# Design review: a minibinder for a carboxymuconolactone decarboxylase-like protein

The target is a carboxymuconolactone decarboxylase-like domain-containing protein from Actinomycetes.

Target sequence: MTIRLSVADLTPTTLEAMQGLSTASKKNSLDPRLQELVKVRASQVNGCAYCVDLHTGEARAAGEQQQRLDLLPVWREAPGFSDRERAALALAEAVTKLPDGVPEDVWTEAAERFEEQELTELLWVIATINTWNRMVATTRAWQVSR

Starting binder sequence: REEKERFLKNAVGFASMSDSDDFIDRLLRMVDDFMREFDDDSLDDVRDILREARRKKGDRSELLKKAFKKVLEAFR

Modelled complex:
Amino acid sequence: MTIRLSVADLTPTTLEAMQGLSTASKKNSLDPRLQELVKVRASQVNGCAYCVDLHTGEARAAGEQQQRLDLLPVWREAPGFSDRERAALALAEAVTKLPDGVPEDVWTEAAERFEEQELTELLWVIATINTWNRMVATTRAWQVSR
Amino acid sequence: REEKERFLKNAVGFASMSDSDDFIDRLLRMVDDFMREFDDDSLDDVRDILREARRKKGDRSELLKKAFKKVLEAFR
């Protein structure tokens, strides 16, 4: 599969700035396993195969169970996700899709389960993975290898 | 050759998505495969920087940024 645009060649300064944002967003107080669940879910919604492969591997390395990852696309029906995880996943989907903003019930549940500092950090995690997803998937910057 | 150079530049440039041991190991394999396939040692410095990042505990971001600049230099 051919790369559509060589992001590293065409906009290296912007990519470097994005690396800086990504590094800053990792300096947070959130549970690493929660962050990887959110990253996997956003990547699934955005259709970034490379990002799904990468972050499911990261989730497993952080102690995540494979069955939970398999059920993540249907987390609303699946048992075994905590209320805090469900609030984060709902927020991640709403922020990723954003057809009419973030619904009030989604916001209220997130605001109840996360303190202001944590919620702000979570929003940066979601926004950052979305930027990566969109650049990688749209430009075909990387392919999943076997 | 040019397409694989583009892939490698992107891979190292997108490294901030993850700085895990597994991700750096993937980058090292790509660098090694490129050098072997094309009998090309222009990425020796990139490989050394990635190996240093692999050994580092904590924040690897400056080393990965350095690796990105080196891969851009190696390929022009």

All structures and binding outcomes here are computed predictions, with no affinity measurements behind them.

## Round 1: R6H/F68H

R6H/F68H is predicted to bind more weakly than the starting design, which remains the parent. In that design, binder Arg6 on helix 1 rests against target Ser6, while Phe68 on helix 4 covers target Ala8, Pro12 and Leu15. A smaller, more polar histidine may suit that nonpolar patch poorly, but the variant cannot be placed reliably and neither mutation is isolated.

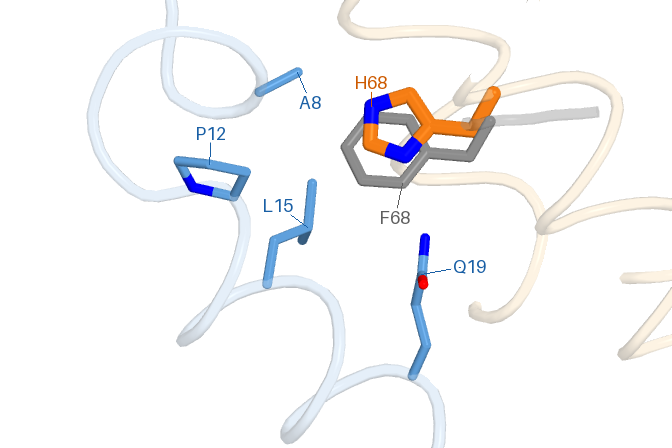
F68H near target Ala8, Pro12, Leu15 and Gln19, with the old side chain in gray, the new one in orange and target residues in blue. Only one of the repeated predictions is pictured each time, with dashes for its possible hydrogen bonds; the text follows the consensus of the predictions, so the two can differ.

## Round 2: N10Y

N10Y is expected to hurt and is dropped. Binder Asn10, on helix 1, hydrogen bonds to the target backbone at Ala8 and Ala141. Tyrosine probably cannot reproduce the fit of that short amide, although the variant has no dependable bound structure to confirm this.

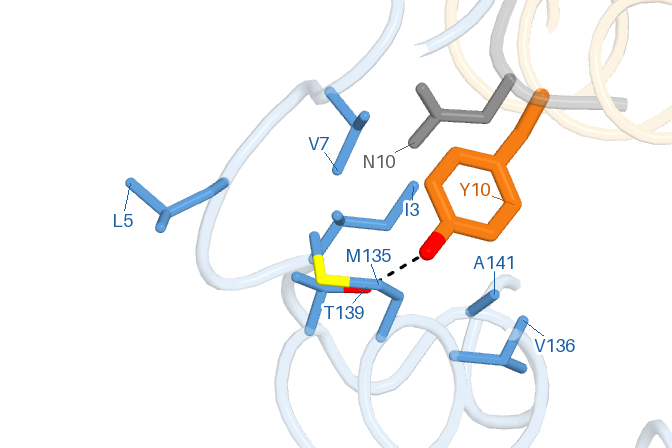
N10Y among target Ile3, Leu5, Val7, Val136 and Ala141.

## Round 3: F7S

With F7S, predicted binding is essentially unchanged, and the parent stays. Binder Phe7 on helix 1 lies against target Ile3, whereas serine only grazes Ile3 and Gln143. Binder Phe23, Leu27 and Met30 on helix 2 also lose contact with target Trp142, so these contacts appear dispensable in this parent.

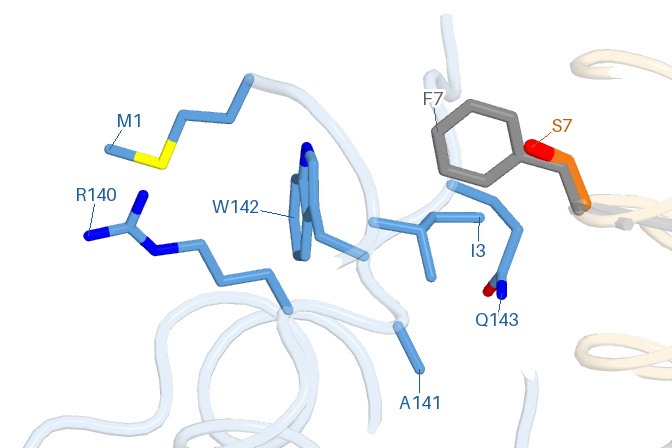
F7S beside target Ile3, Trp142 and Gln143.

## Round 4: D59G/K69H

D59G/K69H is computed to be about neutral and is not kept. Binder loop residue Asp59 only brushes target Thr23 and Lys27, and glycine makes no lasting contact. On helix 4, His69 turns lysine's marginal contact with target Glu16 into a hydrogen bond, with no evident net benefit.

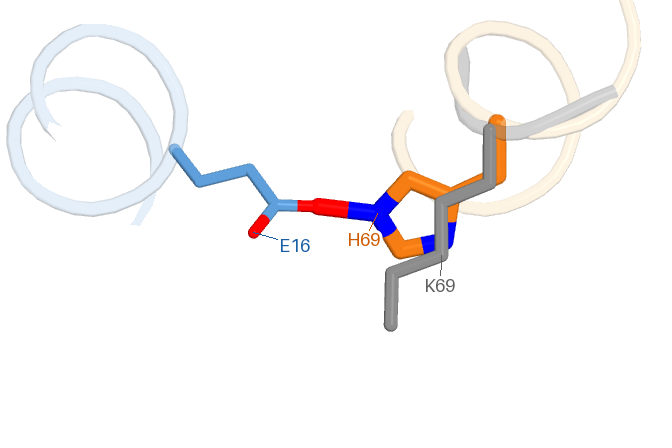
K69H beside target Glu16.

## Round 5: S18G/F68W

S18G/F68W is predicted to bind far more tightly and becomes the parent. Binder Phe68 covers target Ala8, Pro12 and Leu15; Trp68 keeps the latter two and extends to Glu16 and Gln19. The larger ring plausibly buries more of this target helix.

In the binder loop, Gly18 gives up serine's packing against target Leu54 and its hydrogen bond to Glu58. Neighboring binder Asp19 gains packing against target Lys26 and a backbone hydrogen bond to Glu58, though the two acidic groups now sit close together. Glycine may let the loop settle differently. Binder Phe23 and Leu27 meanwhile lose contact with target Trp142. Either mutation, or both, could account for the gain.

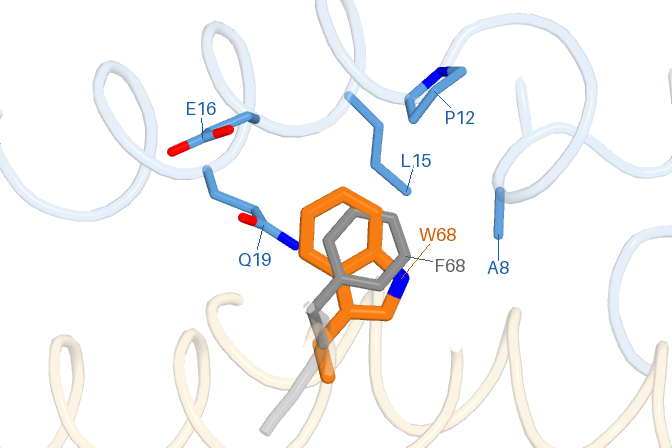
F68W against target Ala8, Pro12, Leu15, Glu16 and Gln19.

## Round 6: F7N/G13A

The modelled interaction gets weaker with F7N/G13A, so the parent stands. Binder Phe7 now rests on target Trp142, and asparagine shifts that contact to Gln143. Further along helix 1, Ala13 keeps glycine's backbone hydrogen bond to target Gln19, while binder Asn10 loses its bond to target Ala8. Lost nonpolar contact or the added methyl group could be responsible.

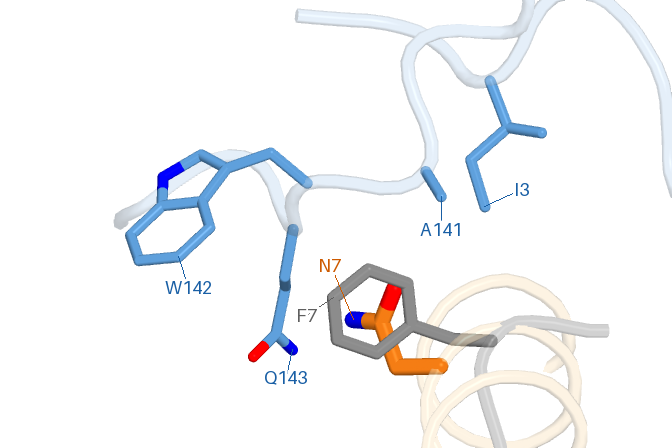
F7N near target Ile3, Ala141, Trp142 and Gln143.

## Round 7: A11L/S20Q

A11L/S20Q is computed to be strongly unfavorable and is discarded. In the parent, Ala11 on helix 1 has no persistent target contact, while loop residue Ser20 makes backbone and side-chain hydrogen bonds with target Glu58. Glutamine may be too long for that arrangement, or leucine may crowd its surroundings. The variant's placement is too uncertain to decide.

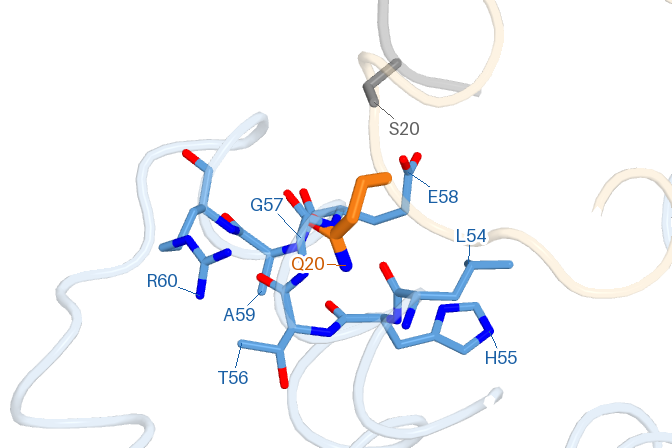
S20Q, overlaid on the parent's pose, near target Leu54, Gly57 and Glu58.

## Round 8: R6L/K9Y

R6L/K9Y reduces predicted binding and is not carried forward. Binder position 6 makes only glancing contacts as either arginine or leucine. On the same helix, Lys9 forms a salt bridge with target Asp9, whereas tyrosine simply lies against Ala8 and Asp9. Losing the charge pair is a plausible cost, though binder Asp19 also stops packing against target Lys26.

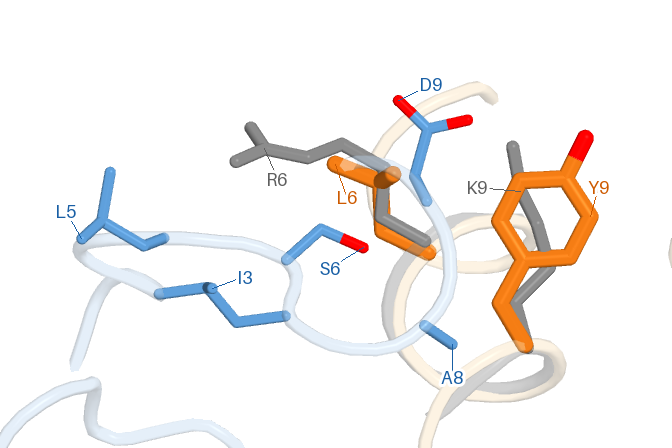
R6L/K9Y beside target Ile3, Ser6, Ala8 and Asp9.

## Round 9: F7S/S20T

F7S/S20T is predicted to bind much more weakly, and the parent is retained. Binder Ser7 loses phenylalanine's contact with target Trp142. Thr20 keeps both hydrogen bonds to target Glu58 and adds packing, so its own contacts do not explain the drop. Elsewhere, binder Asn10 gains a bond to the backbone of target Val7, and binder Asp19 loses its packing against target Lys26. F7S alone is neutral in round 3, which casts suspicion on S20T, but Phe7 has different contacts in that parent.

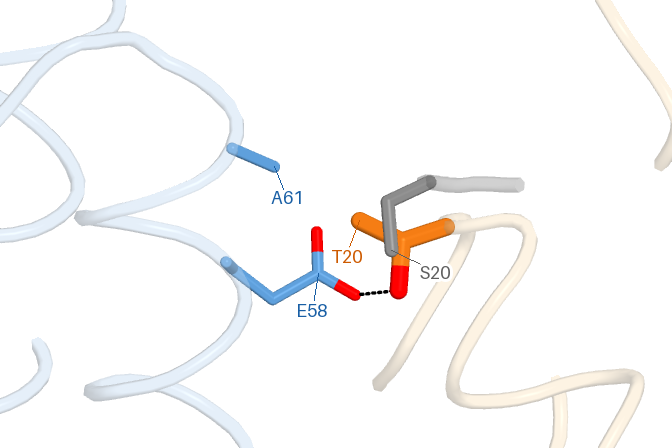
S20T beside target Glu58 and Ala61.

## Round 10: M30V

M30V leaves predicted binding about the same and is not adopted. Binder Met30 on helix 2 only skims target Trp142, and valine makes no consistent contact. There seems to be little to lose here.

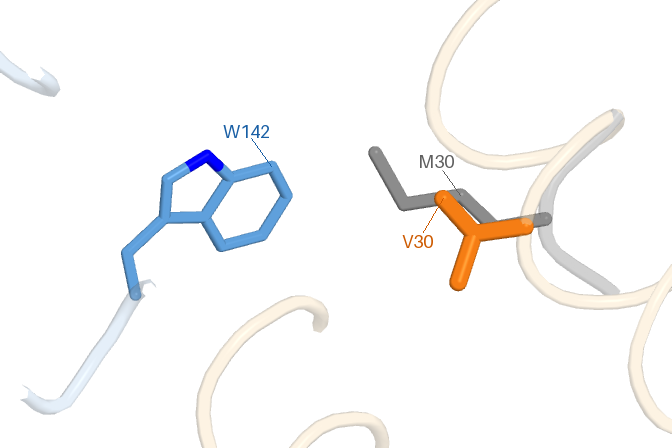
M30V near target Trp142.

## Round 11: M17R

M17R is expected to hurt binding, so methionine stays. At the end of helix 1, binder Met17 nestles among target Tyr50, Leu54 and Trp132. Arginine keeps the latter two and hydrogen bonds to target His55, but loses Tyr50. Binder Arg6 and Asn10 gain contacts with target Ser6, while binder Asp19 loses packing against target Lys26. The new bonds probably do not repay the cost of putting a charge in a largely nonpolar pocket.

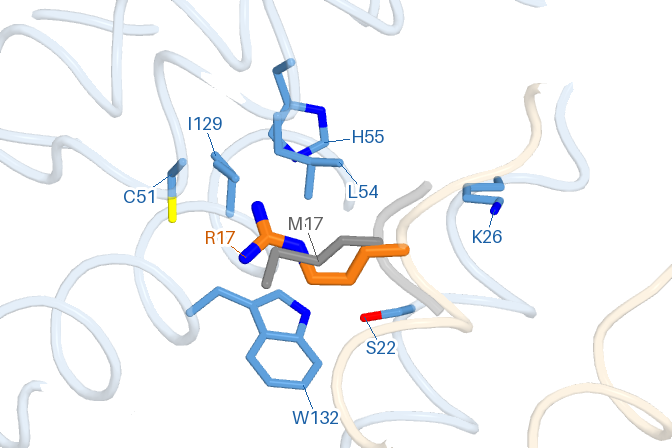
M17R among target Cys51, Leu54, His55 and Trp132.

## Round 12: S16A/K65R

With S16A/K65R the modelled interaction gets weaker, and neither mutation is kept. Both binder positions retain their contacts: Ala16 on helix 1 with target Gln19 and Lys26, and Arg65 on helix 4 through a salt bridge with target Glu16. The visible change is at binder Asp19, which loses its salt bridge and packing with target Lys26 but also escapes the like charge of Glu58. Any cost may therefore be indirect.

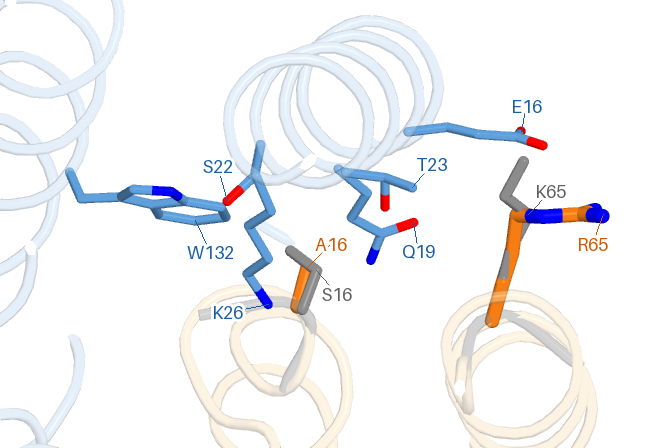
S16A/K65R near target Glu16, Gln19, Ser22 and Lys26.

## Round 13: N10E/M17V

N10E/M17V sharply reduces predicted binding and is dropped. Binder Glu10 picks up hydrogen bonds to target Ser6 and the Val7 backbone, but loses asparagine's bond to the Ala141 backbone. The shorter Val17 no longer reaches target Tyr50. Binder Asp19 also loses its salt bridge to target Lys26, while binder Ser61 gains a bond to target Thr23. A partly buried carboxylate, an underfilled pocket, or both may outweigh the added bonds.

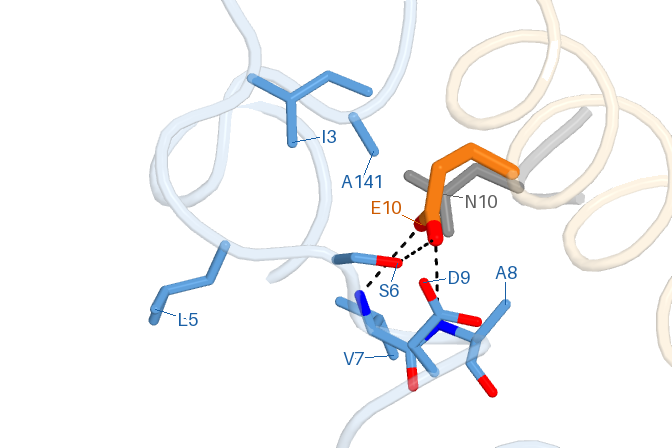
N10E among target Ser6, Val7, Ala8 and Ala141.

## Round 14: N10Q/S20N

N10Q/S20N is computed to be highly unfavorable, leaving the parent in place. Binder Gln10 bonds to the target backbone at Val7 and Ala8 but loses Ala141, suggesting that length matters even when the amide is preserved. Binder Asn20 keeps both bonds to target Glu58 and adds packing, while the salt bridge from binder Asp19 to target Lys26 disappears. The two mutations' effects cannot be separated.

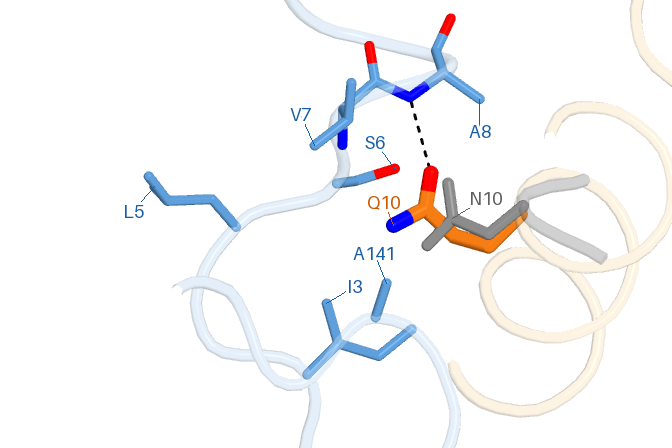
N10Q among target Ser6, Val7, Ala8 and Ala141.

## Round 15: F7H/K65M

F7H/K65M is predicted to bind more weakly and is set aside. Binder His7 contacts target Ile3 in place of Trp142. Met65 lies against target Glu16 and Gln19 but cannot form lysine's salt bridge with Glu16, and binder Asp19 loses its bridge to target Lys26. The missing charge pairs may contribute, as may the more polar ring at position 7.

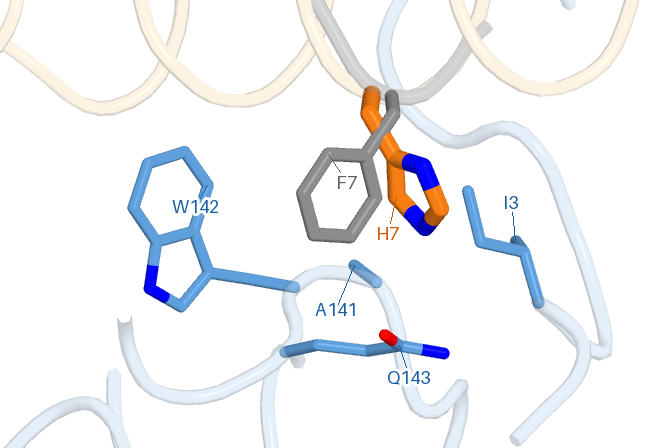
F7H near target Ile3, Ala141, Trp142 and Gln143.

## Round 16: S20A/K69H

S20A/K69H is expected to hurt badly and is not kept. Alanine removes the hydroxyl through which binder Ser20 bonds to target Glu58, and a mostly neutral histidine is unlikely to preserve binder Lys69's salt bridge with target Glu16. No reliable complex emerges, so both losses are inferred. The pair containing K69H is tolerated in round 4, but that parent lacks this salt bridge.

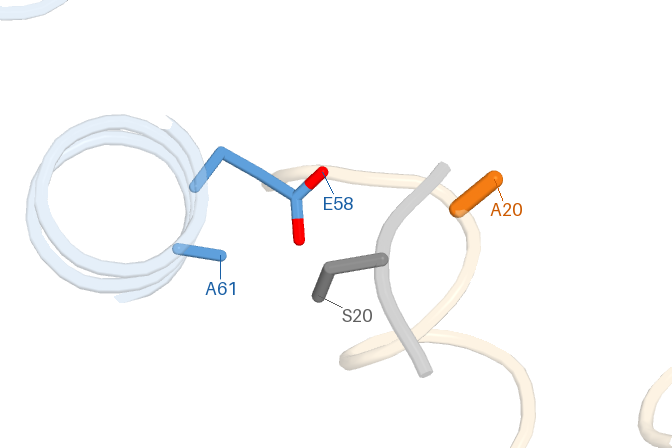
S20A, overlaid on the parent's pose, beside target Glu58 and Ala61.

## Round 17: F14Y

F14Y improves predicted binding and becomes the parent. Binder Phe14 on helix 1 sits among target Val7, Leu15, Trp132, Val136 and Ala141. Tyrosine trades Val7 for Tyr50 and keeps the rest, while binder Asn10 gains hydrogen bonds to target Ser6 and the Val7 backbone. The gain belongs to this single mutation, perhaps because it preserves aromatic packing while seating the helix more favorably.

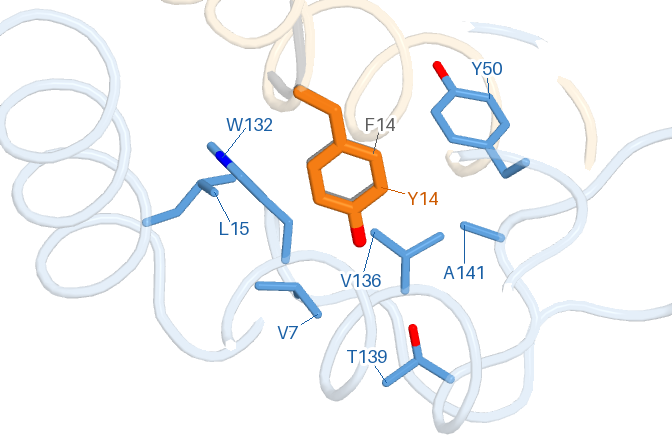
F14Y among target Val7, Leu15, Tyr50, Trp132, Val136 and Ala141.

## Round 18: M17Q

M17Q weakens the modelled interaction and is dropped. Binder Gln17 hydrogen bonds to target Ser22 and Trp132 but gives up methionine's packing against Tyr50 and Leu54. Binder Tyr14 also shifts from target Leu15 to Leu54. As with arginine, new polar bonds seem a poor exchange for nonpolar contact in this pocket.

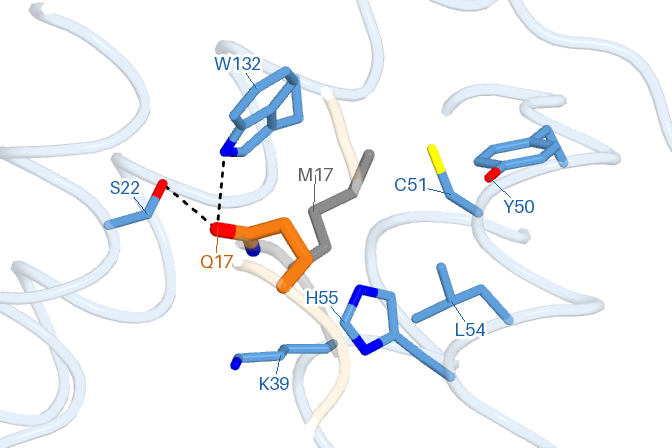
M17Q among target Ser22, Tyr50, Leu54 and Trp132.

## Round 19: F7L/S16V

F7L/S16V is computed to be favorable, and both mutations are carried forward. Binder Leu7 keeps phenylalanine's current contacts with target Ile3 and Gln143 and adds Trp142. Binder Val16 retains target Gln19 and the backbone hydrogen bond to Lys26, loses the one to Ser22, and reaches Trp132. Added nonpolar contact with the two tryptophans is a plausible explanation, though neither mutation is tested alone.

Elsewhere, binder Lys65 shifts its packing from target Glu16 to Gln19, and binder Arg26 approaches the like charge of target Arg146. Binder Asp19 sheds its close charge contact with target Glu58 and its packing against Lys26, so losing that packing does not by itself mark a weaker prediction.

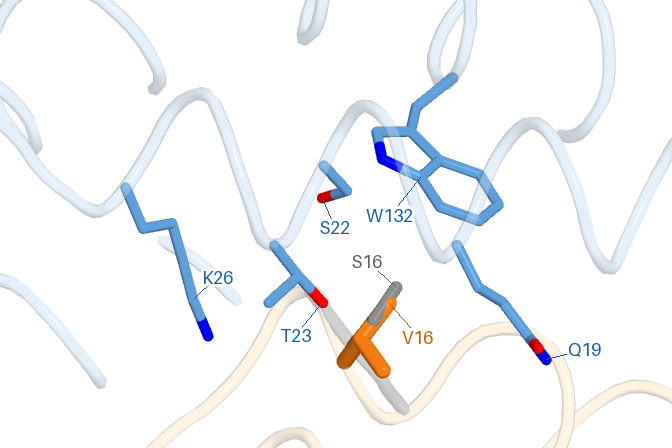
S16V near target Gln19, Ser22, Lys26 and Trp132.

## The resulting design

The best design carries F7L/F14Y/S16V/S18G/F68W. It is predicted to bind far more tightly than the start, and its interface is modelled with confidence.

Final binder sequence: REEKERLLKNAVGYAVMGDSDDFIDRLLRMVDDFMREFDDDSLDDVRDILREARRKKGDRSELLKKAWKKVLEAFR

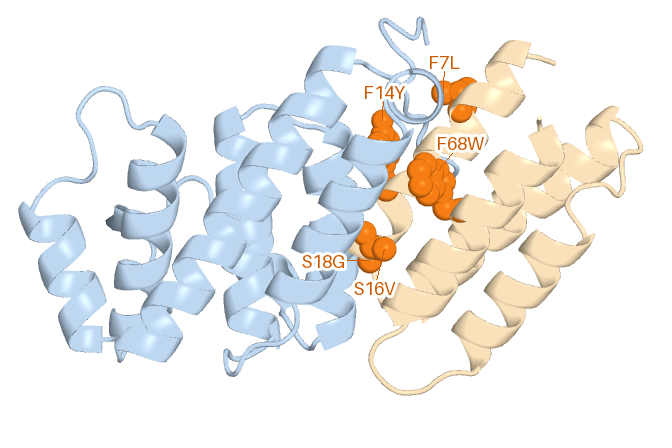
The whole final complex, with the target in pale blue, the binder in pale orange and side chains that differ from the start as orange spheres.

## What this target wants from a binder

The predictions favor a largely nonpolar face on binder helix 1. Tyr14 packs against target Tyr50, Trp132 and Val136 and, in the final complex, hydrogen bonds to the Ala141 backbone. Binder position 17 suits a long, nonpolar methionine. Leu7 and Val16 are favored as a pair, as are a broad Trp68 on helix 4 and a flexible Gly18 in the loop.

Around this core, the models favor short polar side chains: binder Asn10 against the target backbone at Val7 and Ala8, and binder Ser20 against target Glu58. Every variant replacing either is predicted to bind more weakly, although Ser20 is only ever changed alongside another residue. Binder Lys9 and Lys69 supply salt bridges to target Asp9 and Glu16 and appear worth keeping, again on evidence from paired mutations.

The predictions argue against polar or charged side chains at binder position 17, larger ones at positions 10 and 20, and counting an extra hydrogen bond as a gain when it costs nonpolar packing.